Target, a winged helix-turn-helix transcriptional regulator from Kiritimatiellota: MELRRGLWTTCRVIASDPRLQMLWHLFAEGELTVTECARLMGLSPSNTSFQLKMLRECGLVVSRREKMEVFYRAEANSAVDFAPEVLEALRDCYENAVAFKTLIHHATAFTHERRIEIFRALRGRSLTALALRDATGMSASALCRHLDKLMRRGYVKSVDKSCRIAPPGNALGRALLKLAT

Starting minibinder: SPTPEEKRRDVANLIREMRLIAAGLSPGGPADQDDDDDDAEDRRYTAAEKIAYVAMFAYDNHGVDLSAVARALL

Structure prediction before any mutation:
């Protein structure tokens, strides 16, 4: 469904080993056809086209057509919210050889609308879990599950029963947290 | 900080959450579903795990031990 987009939908696209591999090939090669991407990835052309389309829809790749071929490159569509900032952070990670497992670990902090709401509620302040539940309107079960995911990834700390955002030490996490809040 | 009556009311609400989870329902409706498309690091939570989180919330925030209620529902 394409009716609702946000940072969390972009993060679901990039929290993917094959899509990160595909982006890394585009960073390394500059521009590739679908056939070339399929060969490098070891995927079918249809699966490759689907992965590239997902990247294009969140503004991280652009395509151009030349005769019977479609070419892709890693370039931000500035008309798509967050795309320039996200792509810049991903390119930095590529240049620094950050492992995909690390990137996915951090991106998955931001892959749910409710976790984005938690970040926004904690912007510039600390809240008890009770206050955070009331501010976000979540059930206690959902709040605890989402907080656990954020704490495990180092984005939220609990001190004296108050939750606060913990600044991430990684470039992708810093960029995503800035965009989320 | 909550009054004793507010705490009692919230504890009753937390027990209702636990019962809903045990019945296979979602206390916060569709918005509270675990629908992340993560790699192997995250997975769907079981009813037992969700109920344990509610019991932990009750203990951490109200000082109330709901472990006997949790066991009865599981």
């Amino acid at each position: 469904m394409e009716l609702r987009r946000g940072l969390w939908t972009t993060c679901r696209v990039i929290a993917s080993d094959p899509r990160l591999q595909m982006l890394w090939h585009l960073f390394a090669e500059g521009e590739l056809t679908v056939t070339e991407c399929a060969r490098l990835m070891g995927l079918s052309p249809s699966n490759t086209s689907f992965q590239l389309k997902m990247l294009r829809e969140c503004g991280l790749v652009v395509s151009r057509r030349e005769k019977m071929e479609v070419f892709y490159r890693a370039e931000a569509n500035s008309a798509v919210d967050f795309a320039p900032e996200v792509l810049e952070a991903l390119r930095d990670c590529y240049e620094n050889a950050v492992a995909f497992k690390t990137l996915i670990h951090h991106a998955t902090a931001f892959t749910h609308e409710r976790r984005i709401e938690i970040f926004r509620a904690l912007r510039g302040r600390s809240l008890t879990a009770l206050a955070l539940r009331d501010a976000t309107g979540m059930s206690a079960s959902a709040l605890c599950r989402h907080l656990d995911k954020l704490m495990r990834r180092g984005y939220v700390k609990s001190v004296d029963k108050s939750c606060r955002i913990a600044p991430p030490g990684n470039a992708l996490g810093r960029a995503l947290l800035k965009l989320a809040t | 900080s909550p009054t004793p009556e507010e705490k009692r009311r919230d504890v009753a609400n937390l027990i209702r959450e636990m019962r809903l989870i045990a019945a296979g329902l979602s206390p916060g409706g569709p918005a509270d579903q675990d629908d992340d498309d993560d790699d192997a690091e995250d997975r769907r939570y079981t009813a037992a795990e969700k109920i344990a989180y509610v019991a932990m919330f009750a203990y951490d925030n109200h000082g109330v031990d709901l472990s006997a209620v949790a066991r009865a529902l599981l």

All structures and binding effects reported here were computed, and none were measured.

## Trial 1

The binder received methionine in place of Glu17, a first-helix residue that lay against target Ser139 and Ala140 and hydrogen-bonded to the Ala140 backbone. The mutation was predicted to loosen binding greatly relative to the starting design, the first incumbent. No reliable complex emerged, perhaps because methionine could not replace that hydrogen bond.

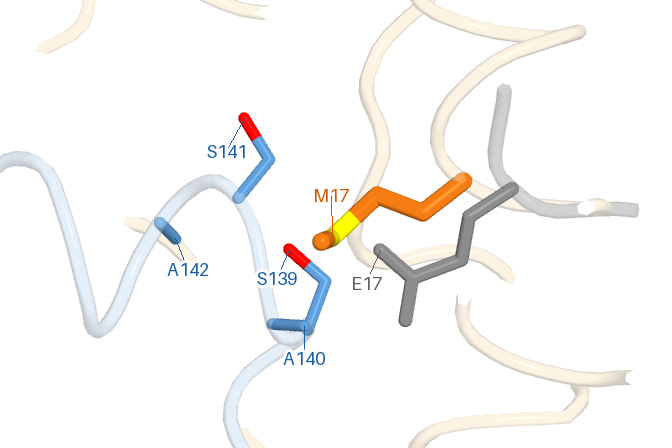
Methionine in place of Glu17, overlaid on the earlier pose near target Ser139 and Ala140 (old side chain gray, new orange, target blue). Here and below, any dashes link polar atoms that lie close in one sampled model; a bond that most other predictions lack is treated as absent in the text.

## Trial 2

Asparagine replaced loop residue Asp38, glycine replaced Phe57 and alanine replaced Asn61. Asp38 had grazed target Thr111 and Lys149. On the second helix, Phe57 had packed against target Ala129, Leu130, Arg133, Ala140 and Cys144, and Asn61 against Leu130. The variant was expected to bind far less avidly than the incumbent. Its placement was uncertain. Losing the aromatic ring was a plausible cause, though untested alone.

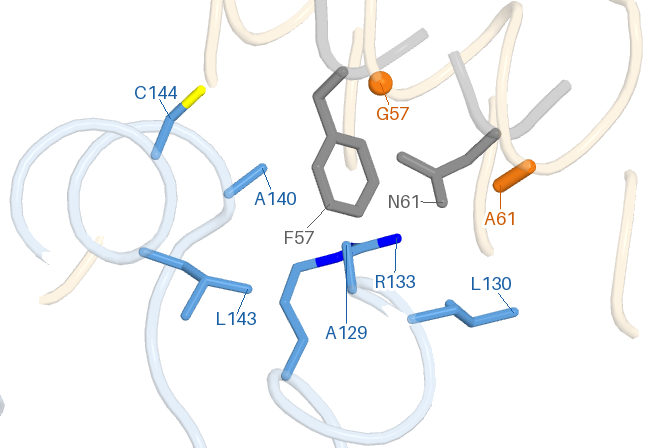
Glycine and alanine in place of Phe57 and Asn61, near target Leu130, Arg133 and Cys144.

## Trial 3

Arginine went in place of Asn13 on the first helix, and glutamates in place of loop residues Gln33 and Ala40. None of the originals had touched the target consistently. The predicted effect on binding was favorable, and the variant became the incumbent. Glu33 formed a backbone hydrogen bond with target His112, Glu40 found no stable partner, and Arg13 sat near the like-charged target Arg133. Added acidity may have suited this basic surface, but no mutation could be credited individually.

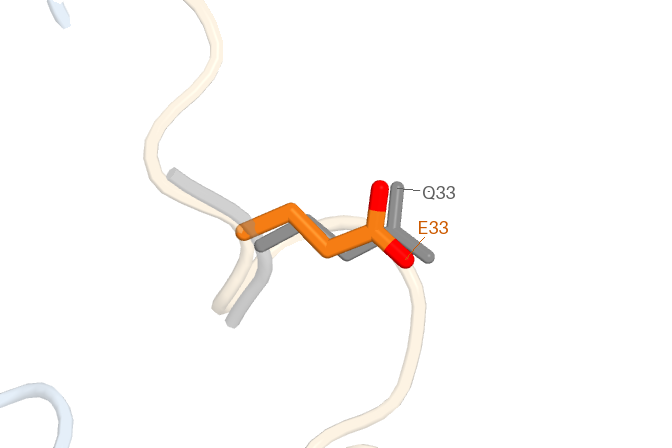
Glutamate in place of Gln33, with no target residue near enough to draw.

## Trial 4

The loop received arginine in place of Gly28, glutamine in place of Glu41 and methionine in place of Tyr45. Gly28 had skimmed target Ser139, Glu41 had bonded to target His105 and Arg153, and Tyr45 had rested on target Arg145 and Lys149. This binder was modelled as engaging the target far less tightly than the incumbent. Arg28 reached target Gly137, Met138 and Ser139, but Gln41 disengaged and Met45 kept only Arg145. A less acidic loop may have fitted the basic surface poorly.

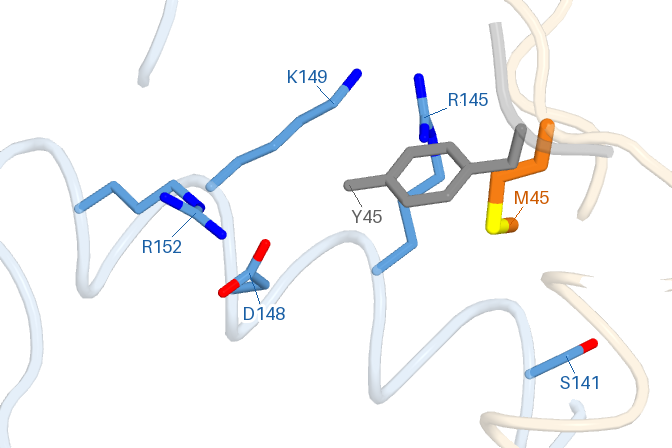
Methionine in place of Tyr45, near target Arg145 and Lys149.

## Trial 5

Lysine replaced Ile21, glutamine replaced Glu41 and phenylalanine replaced Lys50. Ile21 had brushed target Ser141, Glu41 had engaged target His105 and Arg153, and Lys50 had leaned on target Arg145. The computed interaction was much weaker than the incumbent's. No dependable pose was found, leaving the cause unresolved, although this trial and the previous one both removed the charge of Glu41.

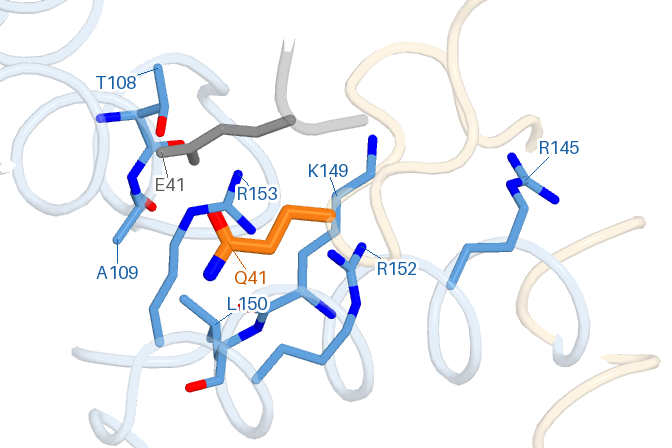
Glutamine in place of Glu41, overlaid on the earlier pose near target Lys149 and Arg153.

## Trial 6

Asparagine went in place of Asp10, glutamine in place of Arg13 and glutamate in place of Asp36. Asp10 had formed a salt bridge with target Arg133, Arg13 had lain nearby, and Asp36 had contacted target Thr111, His112 and Arg115. All told, the variant was predicted to bind much more weakly. Glu36 kept those partners and added target Lys149, while Gln13 made no lasting contact. Neutral Asn10 lost the salt bridge, a possible source of the decline.

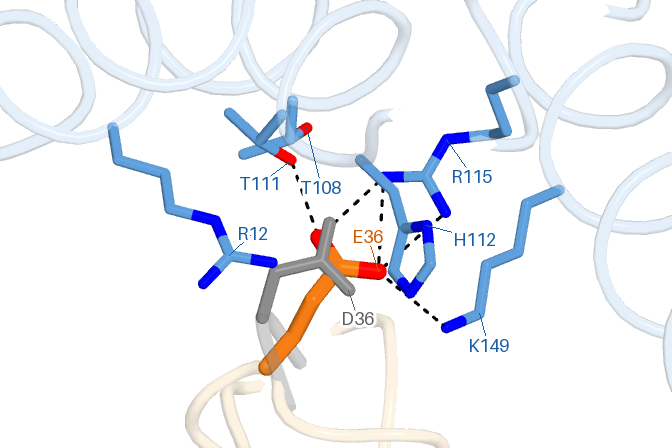
Glutamate in place of Asp36, near target Thr111, His112, Arg115 and Lys149.

## Trial 7

Arginine was put in place of Glu17, which had contacted target Ser139 and the Ala140 backbone. Engineered into the incumbent, the mutation sharply loosened predicted binding. The binder could not be placed with confidence. Like methionine, arginine probably could not stand in for a carboxylate accepting a backbone hydrogen bond.

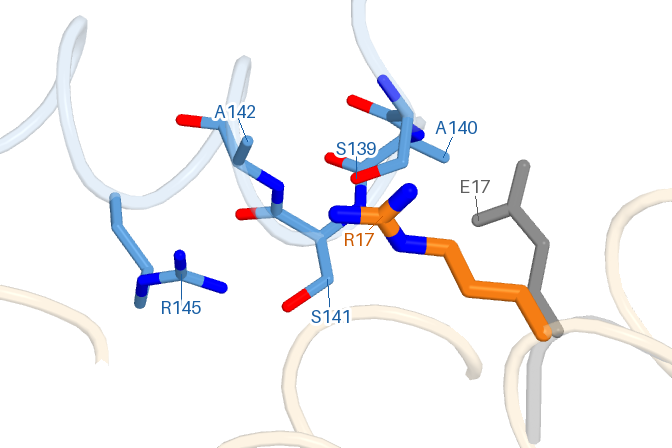
Arginine in place of Glu17, overlaid on the earlier pose near target Ser139 and Ala140.

## Trial 8

Aspartate replaced Glu33, which had formed a backbone hydrogen bond with target His112. The variant was expected to bind less avidly than the incumbent. Asp33 only grazed His112. With charge unchanged, the shorter side chain may have altered how the loop lay.

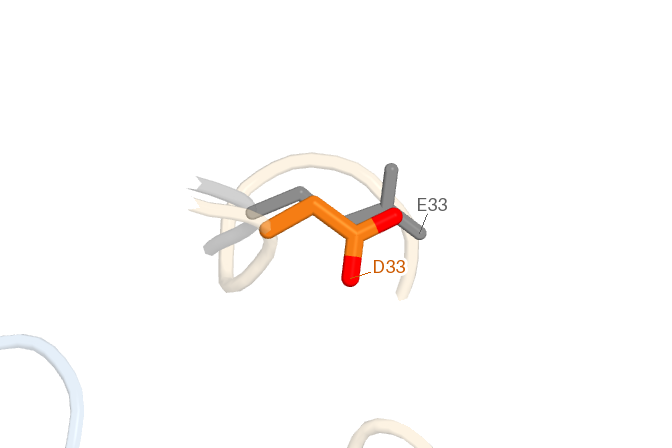
Aspartate in place of Glu33, with no target residue within drawing range.

## Trial 9

The first helix received tyrosine in place of Leu14, which had lightly touched target Arg133 and Ala140. The computed effect was strongly unfavorable. Tyr14 hydrogen-bonded to Arg133 and packed against Ala140, but binder Asp36 lost target Thr111, His112 and Arg115. The ring may have shifted the binder at the loop's expense.

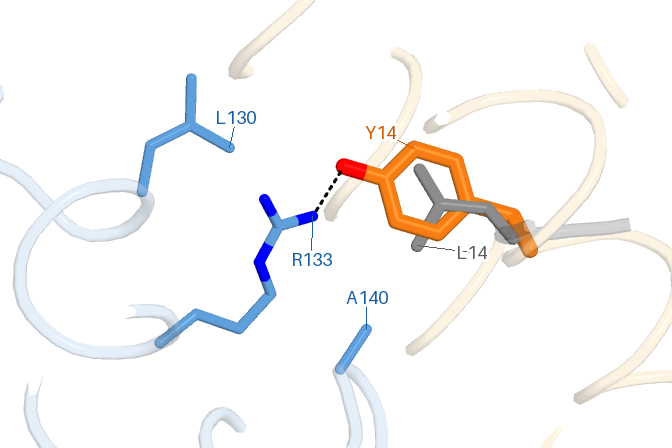
Tyrosine in place of Leu14, near target Arg133 and Ala140.

## Trial 10

Threonine replaced Pro2, asparagine replaced Asp34 and glutamate replaced Asp60. Pro2 had rested on target Leu130, Asp34 had paired with target Arg145, and Asp60 had skimmed target Lys161. This binder was predicted to engage the target less tightly than the incumbent. Thr2 and Glu60 made only marginal contact, Asn34 lost the salt bridge, and neighboring loop bonds disappeared. Reduced packing and charge pairing could both have contributed.

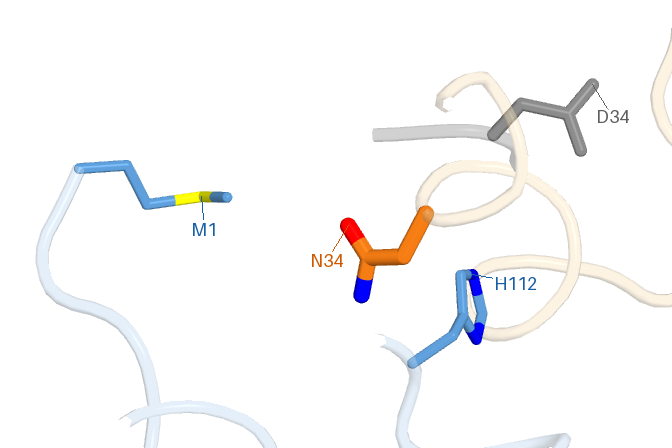
Asparagine in place of Asp34, with the old binder overlaid on the new pose near target Met1 and His112.

## Trial 11

Phenylalanine went in place of Leu14, alanine in place of Glu33 and glutamate in place of Val54. Leu14 had brushed target Arg133 and Ala140, Glu33 had bonded to target His112, and Val54 had packed against target Ser141. The modelled interaction was far weaker than the incumbent's. No credible arrangement emerged. A ring at position 14 or a charge at the packed position 54 might each have interfered.

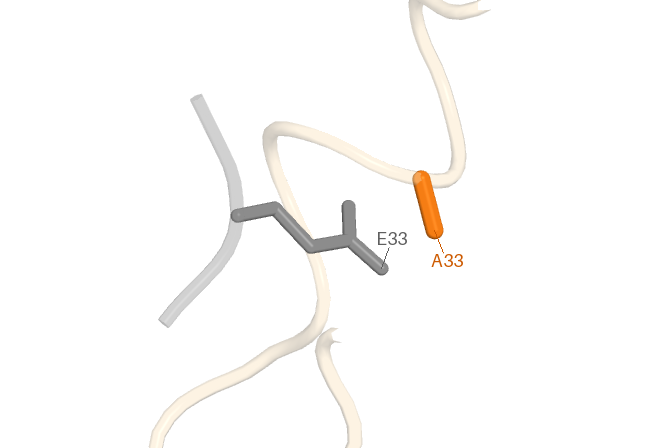
Alanine in place of Glu33, overlaid on the earlier pose, with no target residue close enough to show.

## Trial 12

The second helix received arginine in place of Met56, which had made no consistent target contact. The variant was predicted to bind more strongly and became the incumbent. Arg56 formed a salt bridge with target Asp148, already a hydrogen-bond partner of binder Tyr53 in the starting design. The gain probably came from matching an acidic spot on a largely basic face.

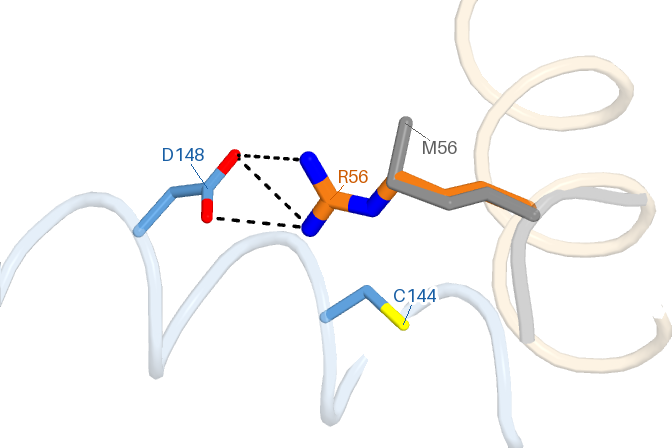
Arginine in place of Met56, near target Cys144 and Asp148.

## Trial 13

Histidine replaced Leu14, which had lain at the edge of target Arg133 and Ala140. The mutation was computed to loosen binding substantially. His14 touched the same residues just as lightly, while binder Asp34 and Tyr45 lost contacts with target Lys149. Local contacts did not explain the decline, though leucine may have supported the binder's fold better than a ring could.

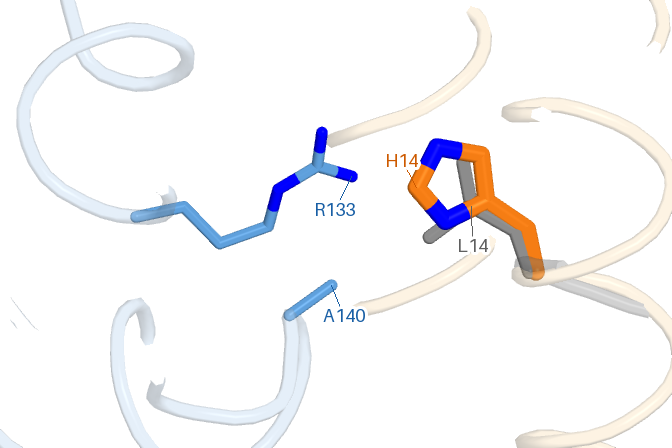
Histidine in place of Leu14, near target Arg133 and Ala140.

## Trial 14

Aspartate went in place of Glu17, which had packed against target Ser139 and Ala140 and bonded to the latter's backbone. The variant was expected to bind less avidly than the incumbent. Asp17 kept the charge but lost the hydrogen bond, presumably for lack of reach.

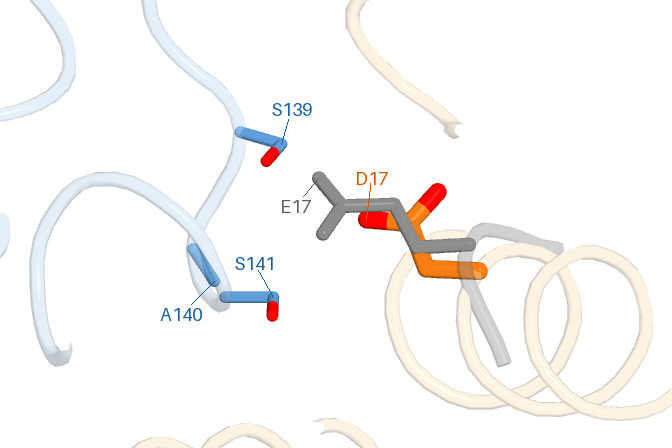
Aspartate in place of Glu17, near target Ser139, Ala140 and Ser141.

## Trial 15

Proline replaced Glu17, and glutamates replaced Asp36 and Asp39. Glu17 had bonded to target Ala140, Asp36 had contacted target Thr111, His112, Arg115 and Lys149, and Asp39 had engaged target Thr108 and Arg153. The predicted effect was highly unfavorable. The binding geometry was unresolved. Proline may have distorted the first helix, but the loop mutations could not be excluded.

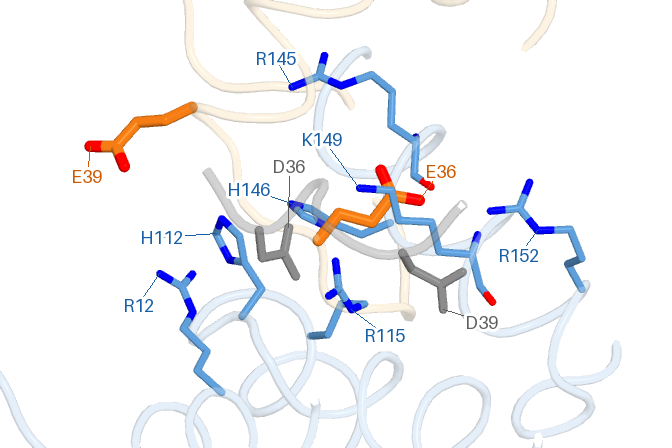
Glutamates in place of Asp36 and Asp39, overlaid on the earlier pose near target His112, Arg115 and Lys149.

## Trial 16

Aspartate went in place of Glu17, valine in place of Asp38 and glycine in place of Asp42. Glu17 had contacted target Ser139 and Ala140, Asp38 had grazed target Ala15, and Asp42 had engaged target Lys149, Arg152 and Arg153. This binder was modelled as engaging the target more tightly, and it became the incumbent.

Asp17 scarcely reached Ala140 and Gly42 had no steady partner, but Val38 formed a backbone hydrogen bond with Lys149. Binder Asp36 and Asp37 gained salt bridges to target Arg12 and Arg145, respectively, while some other loop contacts lapsed. Since Asp17 alone had been unfavorable, the gain probably involved the rearranged loop.

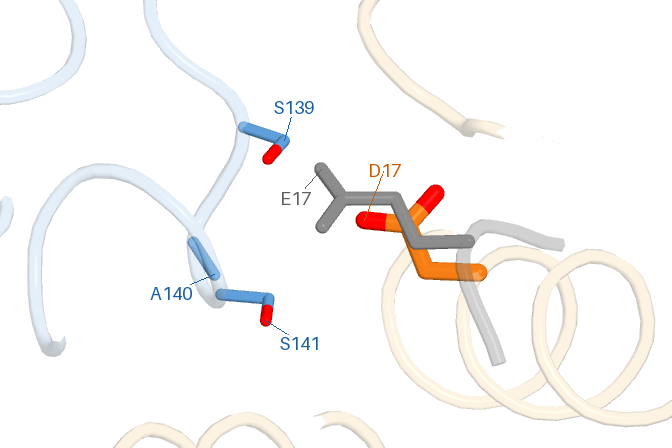
Aspartate in place of Glu17, beside target Ser139, Ala140 and Ser141.

## Trial 17

Alanine replaced Arg13, aspartate replaced Ala31 and arginine replaced Lys50. Arg13 had sat near target Arg133, Ala31 had skimmed target Arg114, and Lys50 had made a backbone hydrogen bond with target Ser141. The computed interaction was much weaker than the incumbent's. Ala13 grazed Ser141, Asp31 found no partner, and Arg50 lost the hydrogen bond, only brushing target Arg152. Binder Asp32 and Asp36 also lost bonds to target Ser139 and Arg12, suggesting a displaced loop.

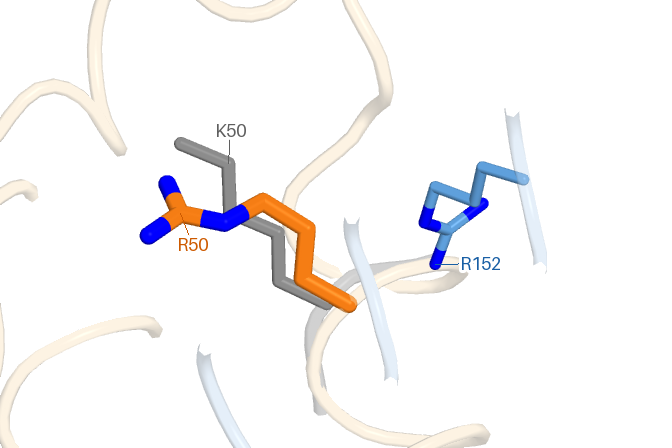
Arginine in place of Lys50, with the old binder overlaid on the new pose near target Arg152.

## Final design

The best design came from trial 16 and was predicted to bind far better than the start, with a confidently modelled interface. It carried Arg13, Asp17, Glu33, Val38, Glu40, Gly42 and Arg56.

Final sequence: SPTPEEKRRDVARLIRDMRLIAAGLSPGGPADEDDDDVDEEGRRYTAAEKIAYVARFAYDNHGVDLSAVARALL

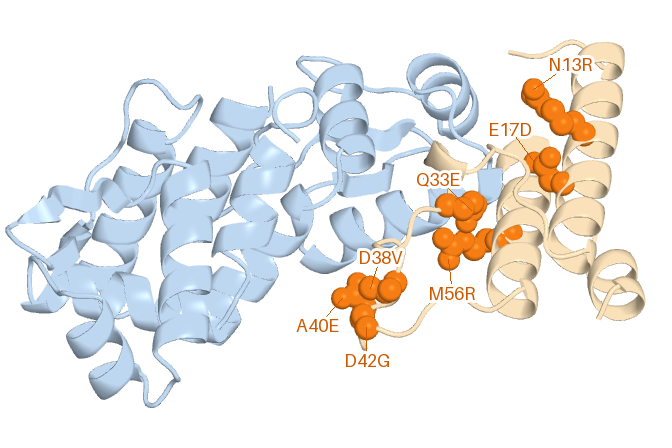
The final complex, with the target pale blue, the binder pale orange and side chains differing from the start as orange spheres.

The predictions favor a binder that combines helical packing with an acidic loop. On the second helix, they favor aromatic Phe57 against the target patch around Leu130 and Cys144, compact Val54 against target Ser141, and Tyr53 and Arg56 bonding to target Asp148. In the final loop, Asp32 paired with target Arg114, Glu33 and Asp37 with Arg145, Asp36 with Arg12, and Glu40 with Arg152 and Arg153, while Tyr45 contacted Arg145 and Lys149. Not every loop acid was needed, as Val38 and Gly42 showed.

On the first helix, the predictions favor Asp10 opposite target Arg133, leucine at 14 and an acid at 17, with aspartate improving on the incumbent only alongside loop mutations. They disfavor rings at 14 and methionine or arginine at 17. Replacing binder Asp10, Arg13, Glu41, Lys50 or Phe57 in later variants also accompanied large predicted losses, although always together with other mutations.